# Minibinder variants against a bacterial macro domain-containing protein

Target sequence: MIEAGTGDLLKADVEALVNAVNTEGVMGKGIALQFKQAFPGNFKAYKQACDRKEVRPGSMFVFDQKGLAGAPRYIINFPTKRHWRSPSRIEDVESGLVDLVRVIQELRISSIAVPALGCGNGGLSWSEVEPLITAALGNLEGVRLMLFAPAGESLR

Starting binder sequence: SREELKAFAEARIDAIQDELERKFPDDGADGTNGPNKPGSFESDSNDPEYRAAEQAIRANRAMLIALD

The site on the target, a bacterial macro domain-containing protein, combined a charged helical stretch with several loops. Target Lys47, Asp51 and Arg52 lay on the helix, with Lys53 just beyond it. The target loops supplied Glu24, Val26 and Lys29, the run of His83, Trp84 and Arg85, and a glycine-rich segment around Asn121.

The binder had 68 residues in three helices, with a long loop after the first. Each variant was made from, and compared with, the best design at that point, called the parent. All structures and binding effects described here were computed, and none was measured.

## 1. E21M

Binder Glu21, in helix 1, rested against target Trp84. Basically, E21M pushed predicted binding upward. Methionine kept the tryptophan contact and also reached target Val26. A flexible, nonpolar side chain probably suited these two hydrophobic neighbours better than a carboxylate did. The variant became the parent.

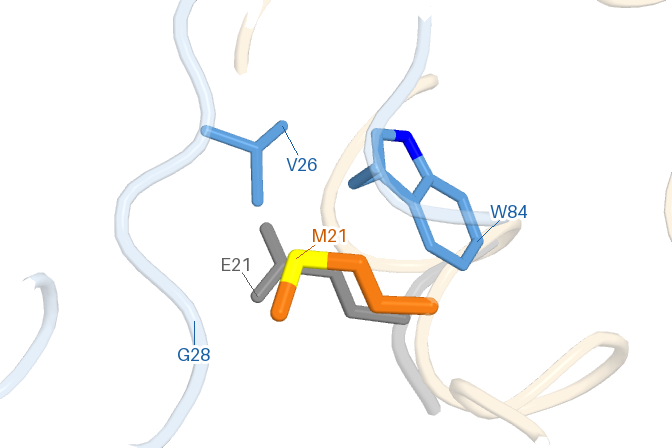
E21M near target Val26, Gly28 and Trp84, with the old side chain in gray, the new one in orange and target residues in blue. The close-ups each come from a single predicted structure, whose polar contacts are dashed; the text counts only contacts that most of the models share.

## 2. N36P+R58E

In the parent, neither Asn36 in the binder's long loop nor Arg58 in its helix 3 held a consistent target contact. The N36P+R58E variant's predicted affinity rose above the parent's, and both mutations were carried forward.

The binder shifted on the target. Its Glu58 formed a salt bridge with target Lys53, its Pro36 grazed target Arg85 and Asn121, and its Asp26 gained a salt bridge with target Lys29. Better charge pairing or a stiffer loop could have helped, but the two mutations were not tested separately.

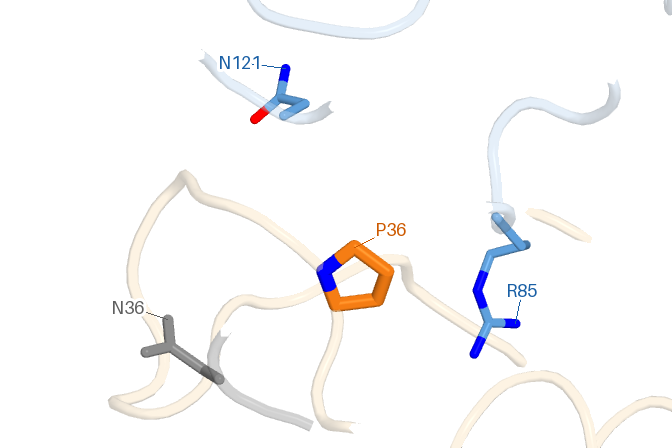
N36P near target Arg85 and Asn121, with the old binder laid onto the new pose.

## 3. Y50K

Binder Tyr50, in helix 3, made a hydrogen bond to target His83. In the Y50K variant, modelled recognition of the target was about equal to the parent's, so the parent stayed.

Lysine found no lasting partner, and the pose moved. Binder Asp26 lost its salt bridge, while binder Gln17 and Arg61 gained packing against target Trp84 and Lys53, respectively. Either the tyrosine's hydrogen bond was worth little or the new packing offset its loss.

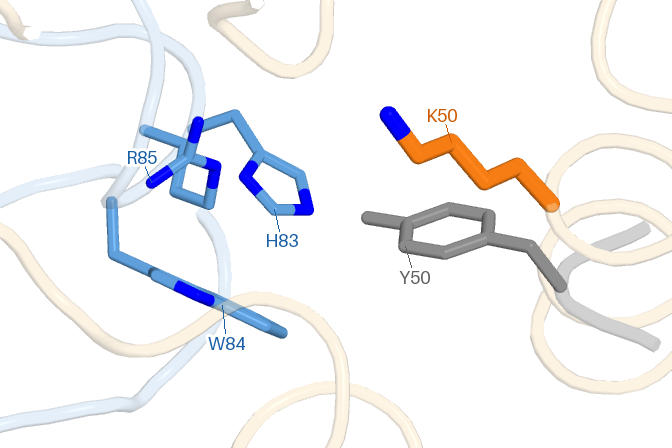
Y50K beside target His83, Trp84 and Arg85.

## 4. Q17Y+E58Q

Binder Gln17, in helix 1, hydrogen-bonded to target Lys47 and to the backbone of target Glu24, while binder Glu58 paired with target Lys53. Given Q17Y+E58Q, the binder was predicted to bind far worse, and the pair was dropped.

Tyr17 lay against target Val26 and Trp84 and hydrogen-bonded to target Glu24, but reproduced neither of the glutamine's original bonds. Binder Gln58 still reached target Lys53, now through a hydrogen bond. The added aromatic packing apparently could not cover the polar losses, though each mutation's share was unresolved.

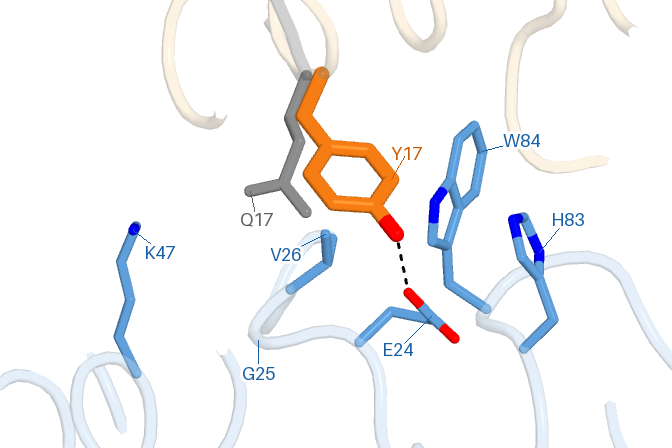
Q17Y among target Glu24, Val26, Lys47 and Trp84.

## 5. D14I

Binder Asp14, in helix 1, formed a salt bridge with target Lys47 but also sat near the like charge of target Asp51. Scoring D14I suggested essentially unchanged binding, and the parent was kept.

Isoleucine only brushed target Lys47, which now had the positive charge of binder Arg61 nearby. Removing an attraction and a repulsion together may have left the balance where it was.

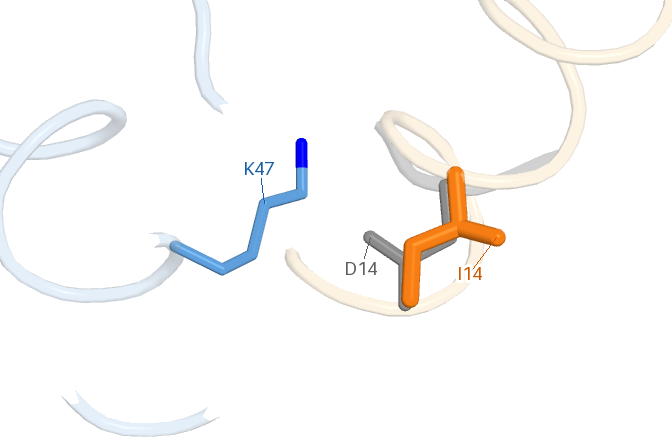
D14I next to target Lys47.

## 6. S40T+F41P

In binder helix 2, Ser40 made slight contact with target Arg85, and Phe41 lay against target His83 and Arg85. For S40T+F41P, computed binding deteriorated, and neither mutation was kept.

Both new residues touched the same partners as before, but the pose shifted. Binder Asp26 lost its salt bridge, binder Phe24 gained packing with target Arg85, and binder Arg61 approached the like charge of target Lys47. Proline lacks a backbone amide hydrogen and may have distorted the helix, although this pair did not isolate it.

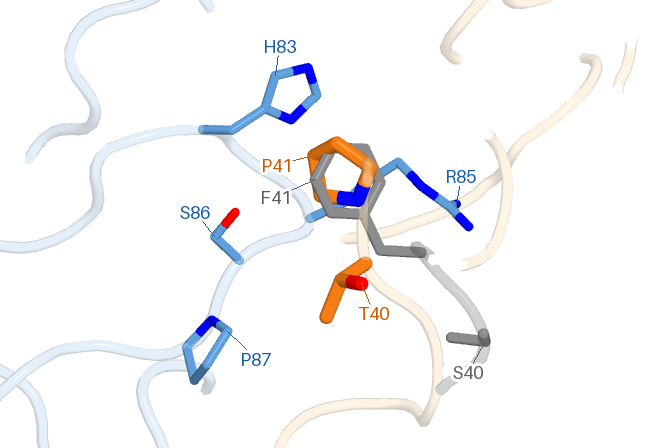
S40T+F41P with target His83, Arg85, Ser86 and Pro87.

## 7. Q17R+D26T

Binder Gln17 linked the target's Glu24 backbone and Lys47. Binder Asp26, in the long loop, held target Lys29 by a backbone hydrogen bond and a salt bridge, and leaned on target Arg85. Q17R+D26T pushed predicted binding sharply downward and was set aside.

Arg17 touched target Val26 and paired with target Asp51, giving up both glutamine hydrogen bonds. Thr26 had only packing contacts, with target Lys29, Trp84 and Arg85. Polar links vanished at both binder positions, and either loss could have contributed.

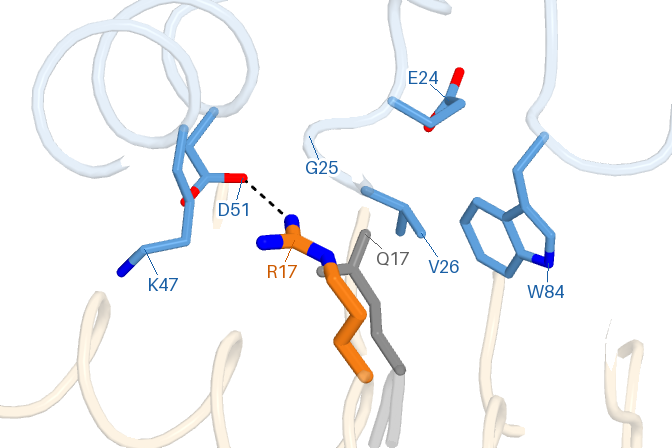
Q17R among target Glu24, Val26, Lys47, Asp51 and Trp84.

## 8. D26W

This mutation changed only binder Asp26, the partner of target Lys29 and Arg85. The D26W variant's predicted affinity stayed about level with that of the parent, which was retained.

Tryptophan preserved the backbone hydrogen bond to target Lys29 and spread across target Lys29, Trp84 and Arg85. The salt bridge therefore seemed dispensable, at least when the backbone bond survived and a large ring added packing.

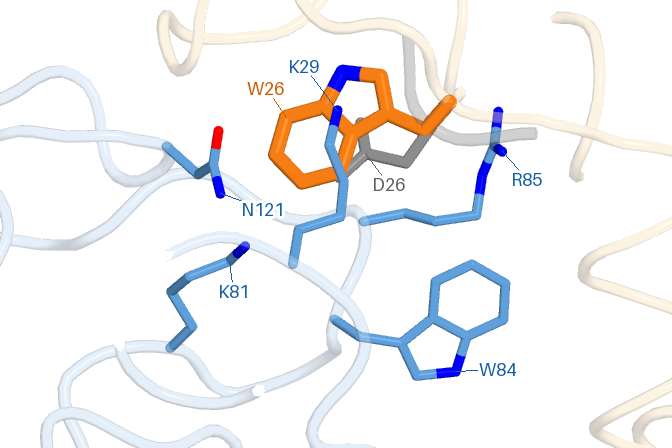
D26W with target Lys29, Lys81, Trp84, Arg85 and Asn121.

## 9. A53L

Binder Ala53, in helix 3, had no persistent contact with the target. In the A53L variant, modelled recognition improved, and it became the new parent.

Leucine had no persistent target contact either, so the contacts did not explain the gain. The larger side chain might have improved packing within the binder.

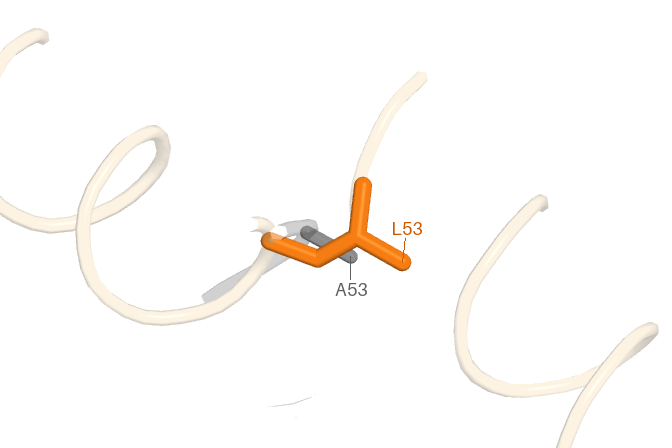
A53L, with no target residue close enough to be drawn.

## 10. F41P

The ring of binder Phe41 still rested on target His83 and Arg85. With F41P alone, the binder was expected to bind worse, so phenylalanine stayed.

Proline touched only target Arg85, and the pose shifted. Variant 6 had also shifted and fared worse while keeping the target His83 contact. Loss of the broad aromatic surface, or a disturbed helix 2, thus seemed a likelier cause than that one missing contact.

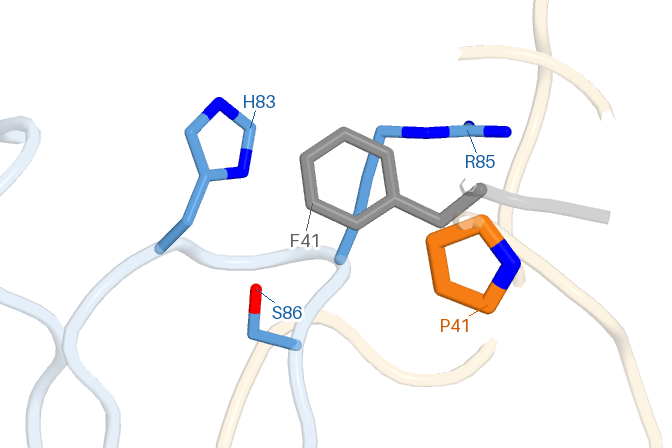
F41P beside target His83, Arg85 and Ser86.

## 11. I13R+F41T

Binder Ile13, in helix 1, lay against target Asp51, and binder Phe41 against target His83 and Arg85. Scoring I13R+F41T suggested much poorer binding, and the parent stood.

Arg13 formed a salt bridge with target Asp51 but pressed against the positive target Lys47. Thr41 reached only target Arg85. Among other rearrangements, binder Glu10 and Asp26 lost their salt bridges to target Arg52 and Lys29. Both charge crowding and the missing ring were plausible causes.

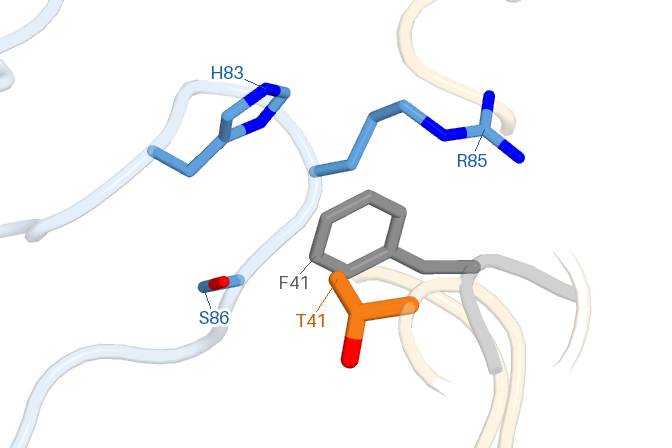
F41T beside target His83, Arg85 and Ser86.

## 12. R61H

Binder Arg61, in helix 3, engaged target Glu24 through a salt bridge and a hydrogen bond to its backbone, and also touched target Asp51. For R61H, predicted binding deteriorated, and the mutation was not kept.

Histidine hydrogen-bonded to the backbone of target Asp51 and contacted target Asp51 and Lys53, but made neither link to target Glu24. Binder Asp26 aside, the main polar loss elsewhere was the hydrogen bond from binder Glu54 to target His83. The shorter, mostly neutral histidine probably lacked the reach and charge needed here.

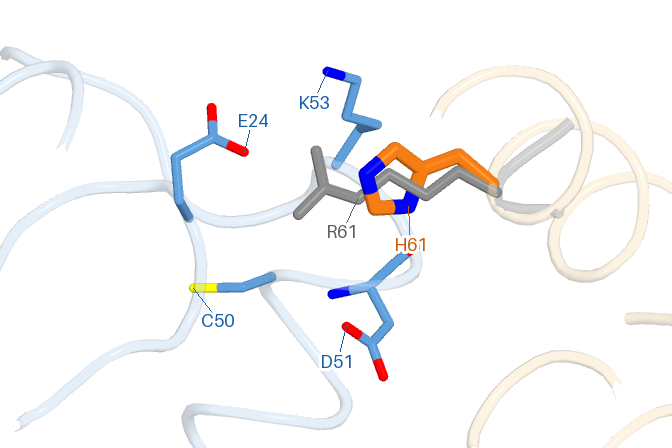
R61H with target Glu24, Cys50, Asp51 and Lys53.

## 13. E54N

Binder Glu54, in helix 3, hydrogen-bonded to target His83 while lying near the negative target Glu24. Basically, E54N pushed computed binding downward, leaving the parent in place.

Asparagine made no stable target contact. Elsewhere, binder Arg61 gained a salt bridge with target Asp51, and some packing was redistributed. The bond to target His83 was apparently worth more than relief from the repulsion.

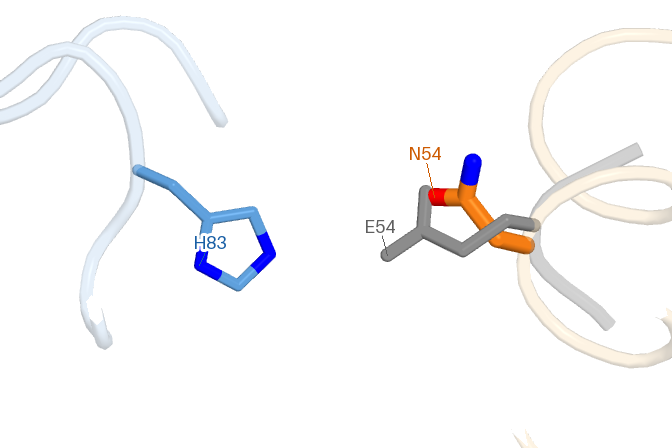
E54N near target His83.

## 14. Q17S+R61H

Binder Gln17 and Arg61 both hydrogen-bonded to the backbone of target Glu24, from different helices. The Q17S+R61H variant's predicted affinity sank far below the parent's, and it was discarded.

The variant could not be placed reliably on the target, so no new contacts could be assigned. Shortening both side chains may have removed a shared anchor.

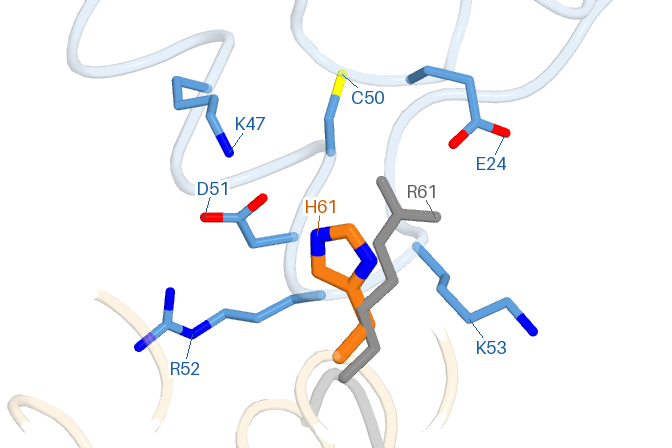
R61H near target Glu24, Lys47, Asp51 and Lys53, with the variant laid onto the earlier design's pose.

## 15. Q17D

Here binder Gln17, with its bonds to the target's Glu24 backbone and Lys47, was changed alone. In the Q17D variant, modelled recognition was far poorer than in the parent, so glutamine stayed.

Aspartate formed a salt bridge with target Lys47 but lost the backbone bond. It is shorter than glutamine and has no side-chain amide to donate a hydrogen bond. No replacement at this position showed that backbone bond, which suggested a common reason for their large predicted losses.

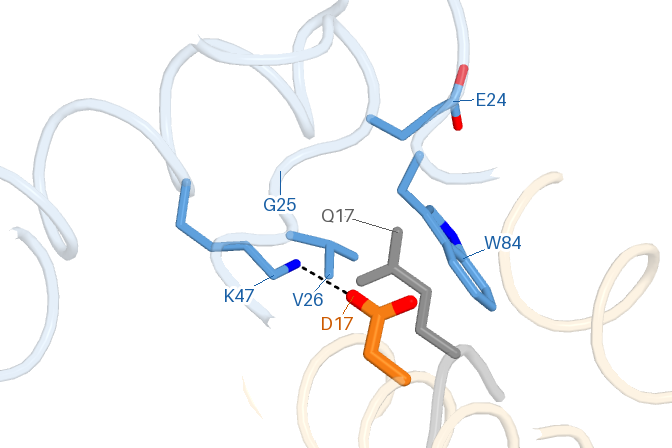
Q17D among target Glu24, Val26, Lys47 and Trp84.

## 16. F24D

Binder Phe24, in the long loop, hydrogen-bonded through its backbone to target Arg85. Given F24D, the binder was predicted to bind worse, and the parent was unchanged.

Aspartate lay against target Arg85 and formed a salt bridge with it, but the backbone bond disappeared and the pose moved. Binder Asp26 lost its packing with that arginine, and binder Tyr50 its bond to target His83. The new charge pair apparently did not repay the rearrangement.

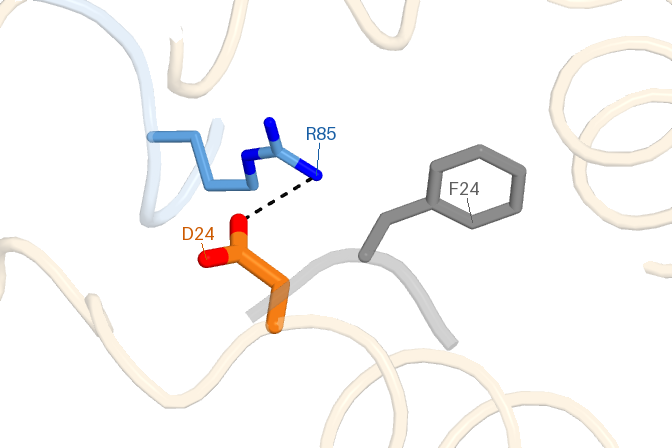
F24D next to target Arg85.

## 17. P35I

Binder Pro35, in the long loop, skimmed target Gly120, Asn121 and Gly123. Scoring P35I suggested poorer binding, and proline was retained.

Isoleucine had no regular target contact, although packing increased elsewhere, including between binder Leu20 and target Trp84. The light contacts lost hardly explained the outcome; proline's rigidity may have helped shape the loop.

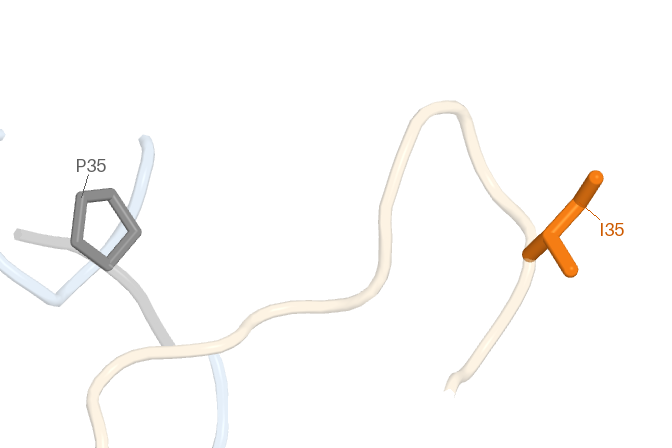
P35I, with the old binder laid onto the new pose and no target residue close enough to be drawn.

## 18. E54H

Binder Glu54 held its hydrogen bond to target His83, close to the like charge of target Glu24. For E54H, computed binding deteriorated, and the mutation was dropped.

Histidine only grazed target Glu24 and made no bond to target His83. Binder Gln17 also lost its bond to target Lys47, though helix 1 gained some packing. As with asparagine, removing the repulsion seemed not to compensate for lost hydrogen bonding.

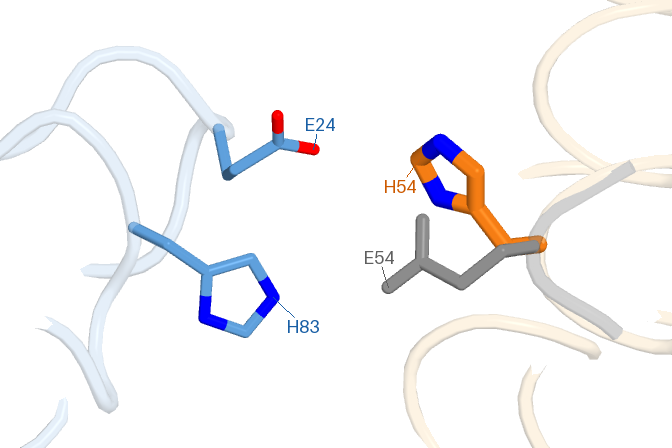
E54H with target Glu24 and His83.

## Final design

The best design was variant 9, carrying E21M+N36P+A53L+R58E. Its predicted binding was far better than the starting design's, and its interface was modelled with confidence.

Final binder sequence: SREELKAFAEARIDAIQDELMRKFPDDGADGTNGPPKPGSFESDSNDPEYRALEQAIEANRAMLIALD

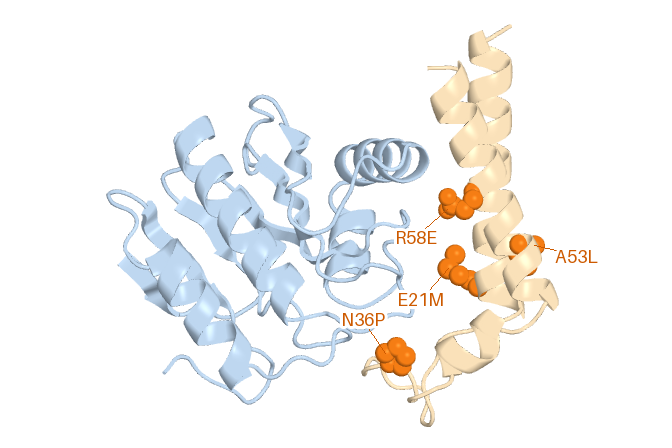
The whole final complex, with the target in pale blue, the binder in pale orange and the side chains that differ from the start as orange spheres.

## What the predictions favored

The predictions favored well-placed polar groups around target Glu24. Binder position 17 was best as glutamine, linking that residue's backbone to target Lys47, and position 61 as arginine, reaching both its backbone and its carboxylate. Along target His83 to Arg85, they favored a binder with nonpolar Met21, aromatic Phe41, the hydrogen bond from Glu54 and the backbone bond from Phe24.

Binder Pro35 and Leu53 were preferred despite little or no target contact, while Pro36 and Glu58 were supported only as a pair. Binder positions 14, 26 and 50 each tolerated a very different side chain. Binder Glu10 and Asp68 paired with target Arg52 but were never varied.

The changes to avoid were replacing binder Gln17, substituting Arg61 or Glu54 with side chains that missed their partners, and removing the ring at position 41. A new salt bridge was not enough by itself: aspartate at binder position 17 or 24 gained one, lost a hydrogen bond involving a backbone, and lowered predicted binding.